# Two Helices Against CheY: Reading an Interface Change by Change

## The starting design and how it sits

The target is the chemotaxis protein CheY from *Sphingomonas*, or possibly one domain of it. CheY proteins are small signaling proteins that help bacteria steer their swimming. The binder is a minibinder of 90 residues.

Target sequence: MAKRVLVVEDNELNLKLFCDLLRAHGMTAEPVRDGREAVARARAFGPDLIVMDIQMPHVTGYELILELMVDEQLRDIPVMAVTAYAGRDDEERIRAAGARSYVSKPISLARFMDAVNALL

Starting design: PVSEIEKDLYYLMEVLEQKVDEEEKEIVKKLFRKALKELKELEEKGNGDPEEIVYVVEMLAQEFAEQVDSEDVIEIVLHFYKNVVKRENQ

Structure prediction before any mutation:
Amino acid sequence: MAKRVLVVEDNELNLKLFCDLLRAHGMTAEPVRDGREAVARARAFGPDLIVMDIQMPHVTGYELILELMVDEQLRDIPVMAVTAYAGRDDEERIRAAGARSYVSKPISLARFMDAVNALL
Amino acid sequence: PVSEIEKDLYYLMEVLEQKVDEEEKEIVKKLFRKALKELKELEEKGNGDPEEIVYVVEMLAQEFAEQVDSEDVIEIVLHFYKNVVKRENQ
């Protein structure tokens, strides 16, 4: 069965590009542009992987990852964090919140797909 | 590094091939093969400084804008080019 990926990203071009790339590789990709919808959309979609932008308007990806990790139905879904901040402290904070991997922006398509494939 | 950009171009080509008709698929393949050949030559010479990599991707983007009519496809290629410029300047 095709793997299901939820992509939470507020930049329209990144969101389209990531989803198009995932679909080109046989996955079902569900776009979420508004981070405030991410947890509800994750419940409805039932993803195998969540790609989570950390820096978004209104809500941070840190808060969303923490919310996912306490959710009995969602906590086992791997989260790949994507962020503009590349410092060691930022990576440690993201992993401590519960993310399984971390990819910095500006993102390489190769690094994106490597990280996705490693988690599926 | 040049090997990462080569992989990026293969992925981008896969995306764009799904967005164009059969006639434009051949244009997409031709333009990407040319860019990949230039990157391979840089790698074989031990070159691949940021300015050389950016130039190859810039020429790819210019040729796309001249030969492909789809504004959506051109926008994606320009977005990719801007990201390469940002990465190579870090």

Everything here, the structures and the effects on binding alike, is computed from models and has not been tested at the bench.

How does the binder sit? Two of its helices, helix 1 and helix 4, do nearly all the work. They lie over one target helix, roughly Leu13 to His25, and over a second stretch made of the loop Pro106 to Ser108 and the helix that follows it.

On helix 1, the binder's Glu4 forms a salt bridge with target Arg111, and Asp8 hydrogen-bonds to Ser108 and to the backbone of Leu109 and Ala110. Tyr11 lies among Leu21, His25, Leu109, Ala110 and Met113, while Lys19 pairs with Asp20. On helix 4, His79 meets Leu13 and Asn14, Phe80 meets Leu109, and Arg87 reaches the loop. Keep that map in mind. We change the binder, and each time we ask what the prediction says.

## Helix 1 along both target helices

Start with Val15Tyr + Gln90Trp: should we tag this variant better, worse or a tie? Worse, and by a large margin, in the prediction. In the starting design, Val15 nestles against the target's Leu17, Asp20 and Leu21, and Gln90, at the binder's tail, touches Pro106. With both changes in, the model can no longer place either residue reliably. Tyrosine is much bigger than valine, so crowding is a fair inference, but the trial can't say which change does the harm. The starting design remains the template.

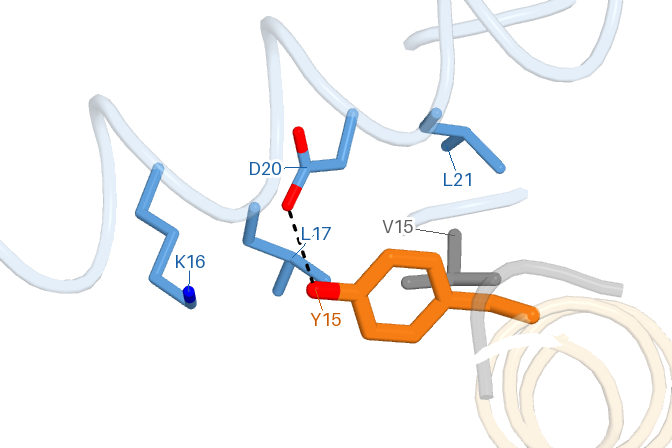
Val15Tyr near target residues Lys16, Leu17, Asp20 and Leu21, with the old side chain in gray, the new one in orange and the target in blue. Each close-up shows one of several predicted models, with close polar atoms joined by dashes; the text counts only contacts that most of the models share.

Now think about Glu4Asp + Asp8Trp + Gln18His. Is it worth making? Probably not: predicted binding falls far below the template's. Glu4 had its salt bridge with Arg111, Asp8 its hydrogen bonds around Ser108, and Gln18 only grazed Ala24. None of the replacements gets a trustworthy position. Tryptophan is bulky and has no charge, so it probably can't stand in for Asp8, though three changes at once leave the blame shared. The template stays.

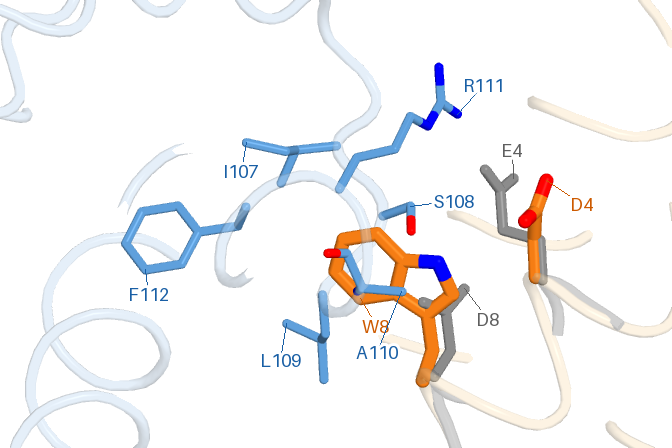
Asp8Trp and Glu4Asp laid onto the earlier design's pose, near target residues Ser108, Leu109, Ala110 and Arg111.

Would the binder bind better or worse after Asp8Arg + Glu14Gln? Much worse, according to the model. Asp8 is the residue with hydrogen bonds to Ser108 and the neighboring backbone, and Glu14 hydrogen-bonds to target His25. Afterward, neither position has a pose we can rely on. Arginine reverses the charge at position 8 and is far larger, which plausibly spoils that contact. Glutamine's share is unknown, and the template is unchanged.

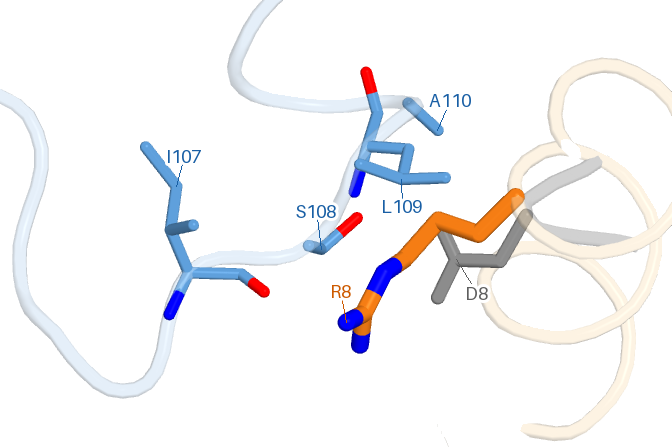
Asp8Arg laid onto the earlier design's pose, near target residues Ile107, Ser108, Leu109 and Ala110.

## Helix 4 at Leu13, helix 1 at Ala110

Cross to helix 4. If His79Asn + Phe80Trp were made, would binding to the target suffer? Yes, severely, by the prediction. Yet Asn79 does just what His79 did, resting on Leu13 and hydrogen-bonding to Asn14. The visible loss is next door, where Phe80 sat firmly on Leu109 and Trp80 only brushes it. Binder Leu12 picks up Leu109 instead, while Glu75 lets go of Leu13. The larger tryptophan ring may fit poorly here, but the pair was tried together, so that is only a suspicion. The template holds.

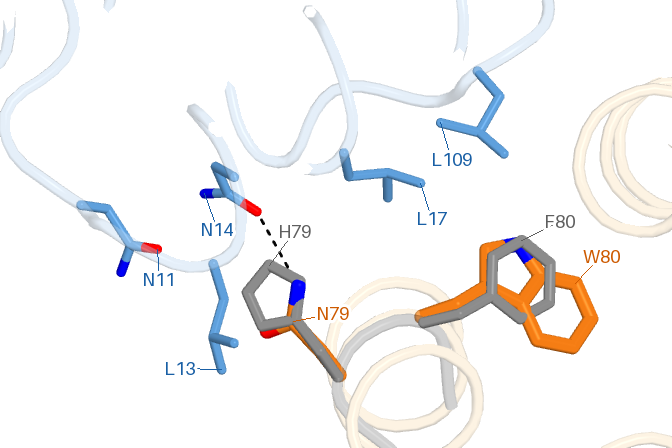
His79Asn and Phe80Trp near target residues Leu13, Asn14, Leu17 and Leu109.

Back on helix 1, how would you tag Lys7Tyr: better, worse or a tie? Worse again, with a large predicted drop, and this time a single change is responsible. Lys7 rests on target Ala110. Tyr7 finds no settled place in the model. One inference is that the positive charge is useful here, since the target's acidic Asp114 is close by. We keep the template.

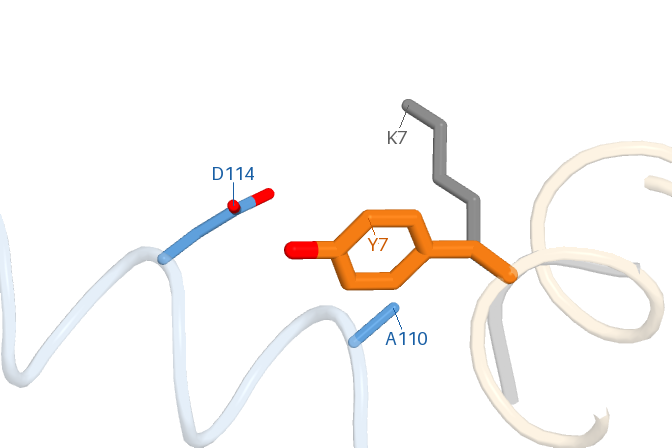
Lys7Tyr laid onto the earlier design's pose, near target residues Ala110 and Asp114.

What about His79Leu, then: is it worth it? Probably, yes, since a gain in binding is predicted. Leu79 keeps the contact with Leu13 and gives up the hydrogen bond to Asn14. Leu12 also settles on Leu109, although Glu4 loses its packing on Ser108 and Val15 its packing on Leu17. A greasy side chain against a greasy leucine is a natural match, and that probably outweighs the lost hydrogen bond. The design with Leu79 becomes the template.

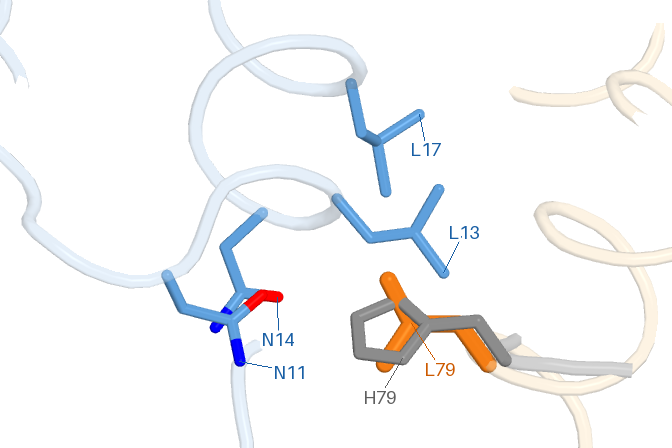
His79Leu near target residues Leu13, Asn14 and Leu17.

Would the binder do better or worse after Lys7Arg + Gln18Arg? Better, the model says. Lys7 touched only Ala110; Arg7 keeps that contact and adds a salt bridge with Asp114. At position 18, glutamine had no lasting contact, and arginine now lies against Ala24. The new pairing of opposite charges is the likelier source of the gain, but the two changes arrive together and can't be separated here. Both are carried forward in the new template.

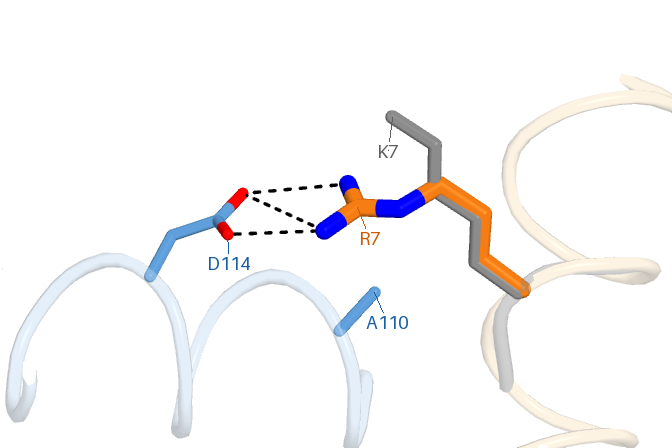
Lys7Arg near target residues Ala110 and Asp114.

## The middle of helix 1 and the Pro106 loop

If Tyr11Leu + Lys19Leu + Lys86Val were made, would binding suffer? No, it is expected to hold steady. Leu11 keeps Tyr11's contacts with Leu21, Leu109, Ala110 and Met113, and loses only His25. Leu19 gives up the salt bridge with Asp20 and is left grazing Lys16 and Asp20. Val86 sits on Pro106 just as Lys86 did. Leucine is still greasy, so it presumably suits the pocket around position 11. A tie doesn't replace the template, so Tyr11, Lys19 and Lys86 remain.

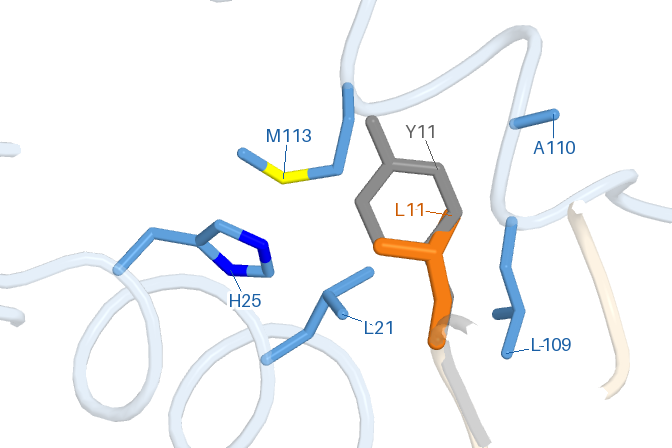
Tyr11Leu near target residues Leu21, His25, Leu109, Ala110 and Met113.

Same position, different chemistry: is Tyr11Arg better, worse or a tie? Far worse, as predicted. Tyr11 touches five target residues, and Arg11 can't be placed with any confidence. Three of those five, Leu21, Leu109 and Met113, are greasy, so a charged side chain is probably unwelcome among them. Tyr11 stays in the template.

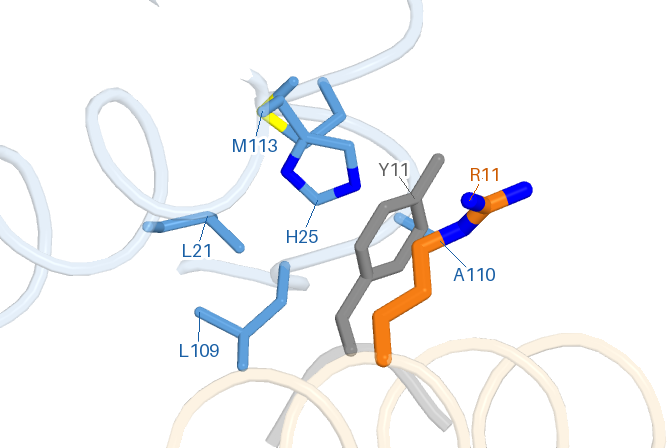
Tyr11Arg laid onto the earlier design's pose, near target residues Leu21, His25, Leu109, Ala110 and Met113.

Turn to the loop and consider Arg87Tyr on helix 4. Worth doing? Probably not; binding is predicted to fall, though not as steeply as with Tyr11Arg. Arg87 rests on Pro106 and Ser108 and hydrogen-bonds to the backbone of Ile107. Tyr87 turns to Arg111 instead, stacking against it and forming a hydrogen bond. The new partner seems not to repay the lost grip on the loop. The template is unchanged.

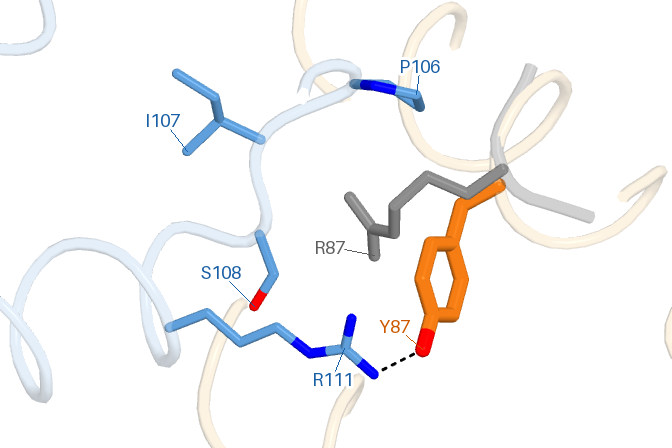
Arg87Tyr near target residues Pro106, Ile107, Ser108 and Arg111.

Does the binder bind better or worse after Arg7Leu? Much worse, by the model's estimate. Leu7 still rests on Ala110, exactly as Arg7 did, but the salt bridge with Asp114 is gone, and Glu4 also loses its packing on Arg111. Leucine has no charge to offer Asp114, which is the likely reason. Arg7 stays in the template.

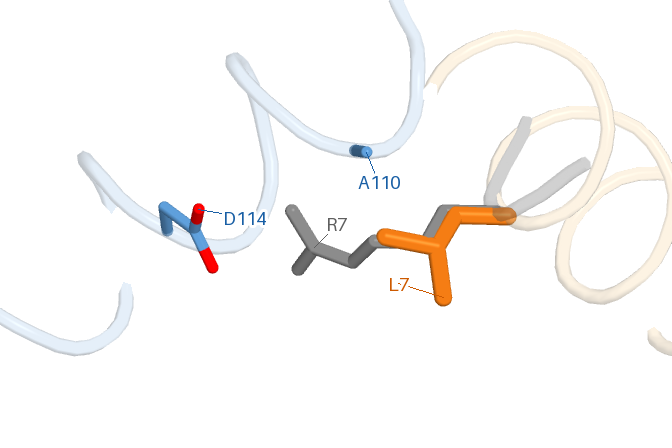
Arg7Leu near target residues Ala110 and Asp114.

And if Glu14Lys were made, would binding suffer? No, the prediction is for no real change. Glu14's hydrogen bond to His25 disappears, and Lys14 merely skims Ala24 and His25. So that hydrogen bond apparently contributes little. With nothing gained, the template keeps Glu14.

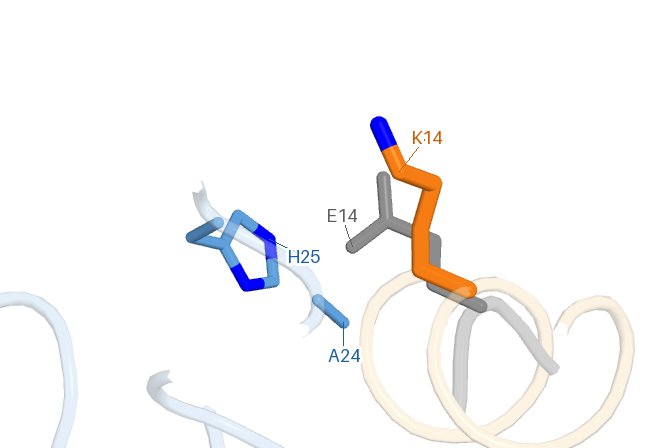
Glu14Lys near target residues Ala24 and His25.

## Helix 4 by Lys16 and Asp20, helix 1 by Arg111

Next come three changes together, Ile5Leu + Ile76His + Lys86Val. Better, worse or a tie? Better, in the prediction. Position 5 has no steady contact with the target before or after, and Val86 keeps Lys86's place on Pro106. Position 76 is where the contacts shift: Ile76 only skimmed Leu13, Leu17 and Asp20, while His76 packs against Lys16 and Leu17 and hydrogen-bonds to Asp20. Nearby, Glu75 gains a salt bridge with Lys16, and Lys19 packs on Asp20. A polar ring seems to suit this mixed, charged patch, though the trial doesn't isolate it. All three changes enter the template.

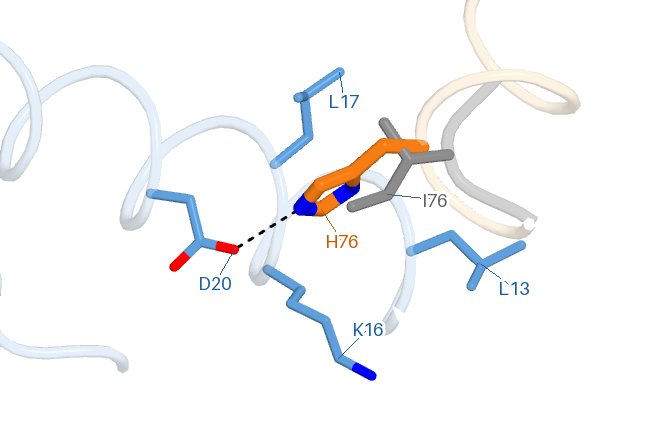
Ile76His near target residues Leu13, Lys16, Leu17 and Asp20.

Think about Glu4Gln, a change of one charge at nearly the same size. Is it worth it? Probably not: the predicted loss is large. Glu4 packs on Arg111 and forms a salt bridge with it, whereas Gln4 hydrogen-bonds to Ser108 instead. Asp8 gains packing on Leu109, but Glu75 loses its salt bridge with Lys16, and two pairs of like charges end up close together: Lys19 by Lys16, and Asp72 by Asp20. Losing the negative charge opposite Arg111 is the simplest explanation. The template keeps Glu4.

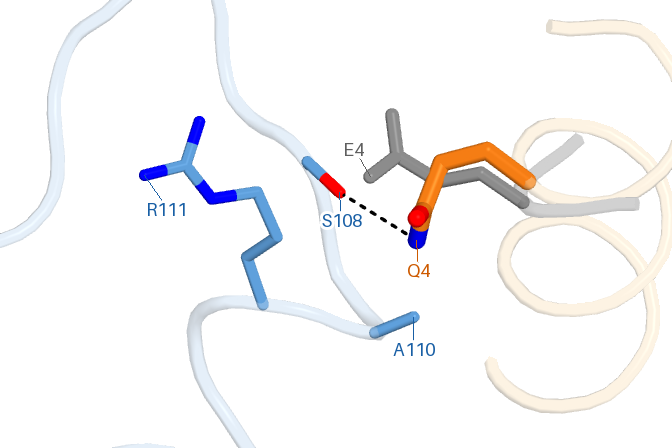
Glu4Gln near target residues Ser108, Ala110 and Arg111.

Would binding be better or worse after Glu4Gln + Val15Glu + Arg18Leu? Far worse, the model suggests. In the template, Glu4 pairs with Arg111, Val15 sits on Asp20 and Leu21, and Arg18 lies on Ala24. None of the three replacements is placed convincingly. Glu4Gln alone already carries a large predicted penalty, so this trial tells us little about the other two, although an acidic residue beside Asp20 looks unpromising. The template stands.

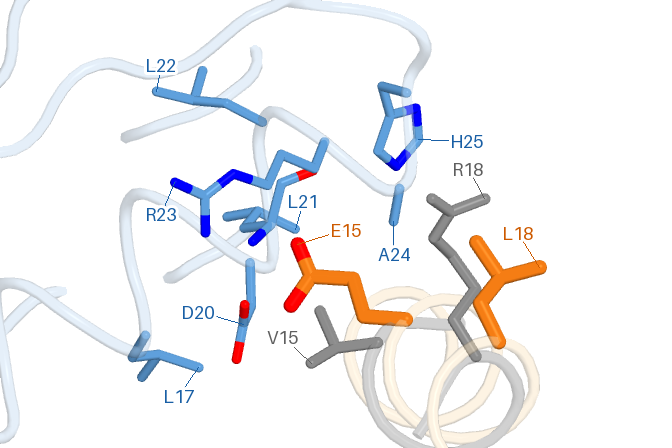
Val15Glu and Arg18Leu laid onto the earlier design's pose, near target residues Asp20, Leu21 and Ala24.

If Asp72Thr + Ile74Val + His76Tyr were made, would binding suffer? No, it is predicted to stay about level. Tyr76 makes more contacts than His76: it packs on Leu13, Lys16, Leu17 and Asp20, and hydrogen-bonds to Asp20 and to the backbone of Lys16 and Leu17. Against that, Asp72's salt bridge with Lys16 fades to a light touch from Thr72, and Glu75 loses its own. Leu79 also leaves Leu17, and Phe80 leaves Leu109. Position 74 touches nothing either way. Gains and losses may simply cancel. The template stays as it is.

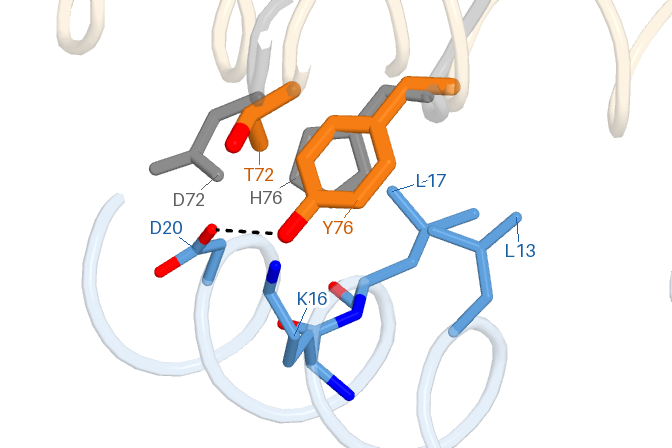
His76Tyr and Asp72Thr near target residues Leu13, Lys16, Leu17 and Asp20.

Return to helix 1 with Asp8His + Leu12Asp. Better, worse or a tie? Much worse, in the model's view. Asp8 holds Ser108 and the backbone of Leu109 and Ala110, and Leu12 packs on Leu109. Neither replacement settles into a believable pose. Placing a charge at position 12, against a greasy leucine, is a likely problem, but the two changes aren't separated. The template is kept.

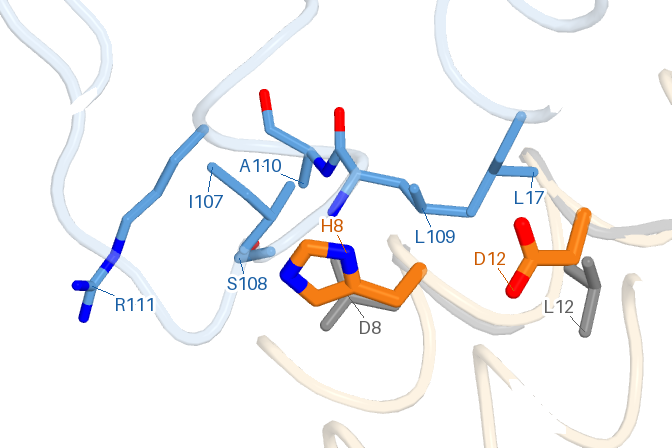
Asp8His and Leu12Asp laid onto the earlier design's pose, near target residues Ser108, Leu109 and Ala110.

Finally, what of Tyr11Thr + Arg18His + Arg87Phe: worth it? Probably not, with a large fall in binding predicted. Thr11 keeps only Leu109 out of Tyr11's five partners. His18 stays on Ala24, as Arg18 did. Phe87 loses the hydrogen bond to the backbone of Ile107 and just grazes Pro106. Glu75 also loses both Leu13 and Lys16, and Phe80 loses Leu109. Threonine is probably too small to fill Tyr11's place, but the blame is shared. The template doesn't change.

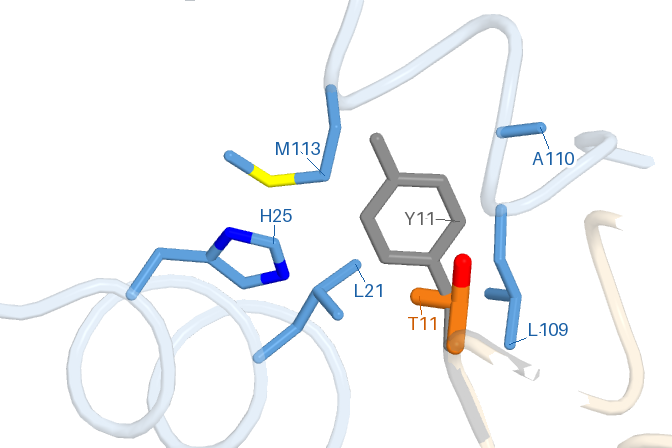
Tyr11Thr near target residues Leu21, His25, Leu109, Ala110 and Met113.

So the best design overall is the one that took up Ile5Leu + Ile76His + Lys86Val, on top of His79Leu and Lys7Arg + Gln18Arg. It is predicted to bind far better than the starting design.

Final design: PVSELERDLYYLMEVLERKVDEEEKEIVKKLFRKALKELKELEEKGNGDPEEIVYVVEMLAQEFAEQVDSEDVIEHVLLFYKNVVVRENQ

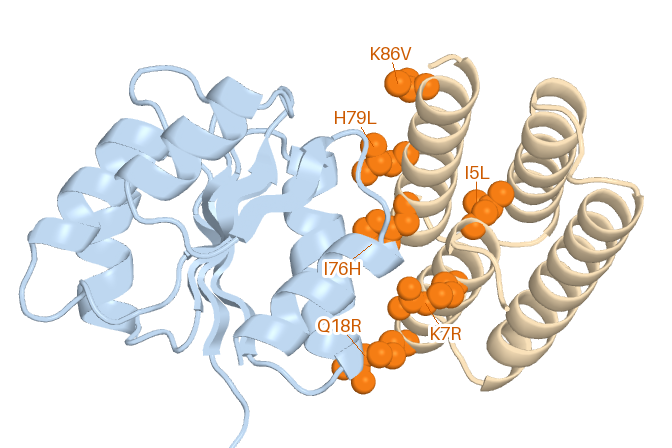
The whole final complex, with the target in pale blue, the binder in pale orange and the side chains that differ from the start as orange spheres.

## What this target wants from a binder

What do the predictions favor? On helix 1, charges that match the target's. Position 4 wants a negative charge facing Arg111: losing it, even to glutamine, is costly. Position 7 wants arginine, which reaches Asp114, and both tyrosine and leucine fare badly there. Position 8 seems to want aspartate by Ser108, since tryptophan, arginine and histidine all appear in failed variants, though never alone.

Between the charges, the target wants grease. Position 11 favors a large, greasy side chain: tyrosine serves, leucine seems tolerated, and arginine is to be avoided. Leu12 and Phe80 both meet Leu109, and the variants that altered them did poorly, with other changes present. Val15 is in a similar position, as neither tyrosine nor glutamate was tried there alone.

On helix 4, position 79 favors leucine against Leu13. Position 76 appears to suit a polar ring, histidine or perhaps tyrosine, near Lys16 and Asp20. Position 87 favors arginine, which holds the loop at Ile107; an aromatic ring is a poor trade.

Some places look forgiving. Position 14 can apparently lose its hydrogen bond to His25, and position 86 keeps Pro106 with either lysine or valine. The broad lesson is to match the charges at Arg111 and Asp114, keep the center greasy, and be wary of a new contact that costs an old one.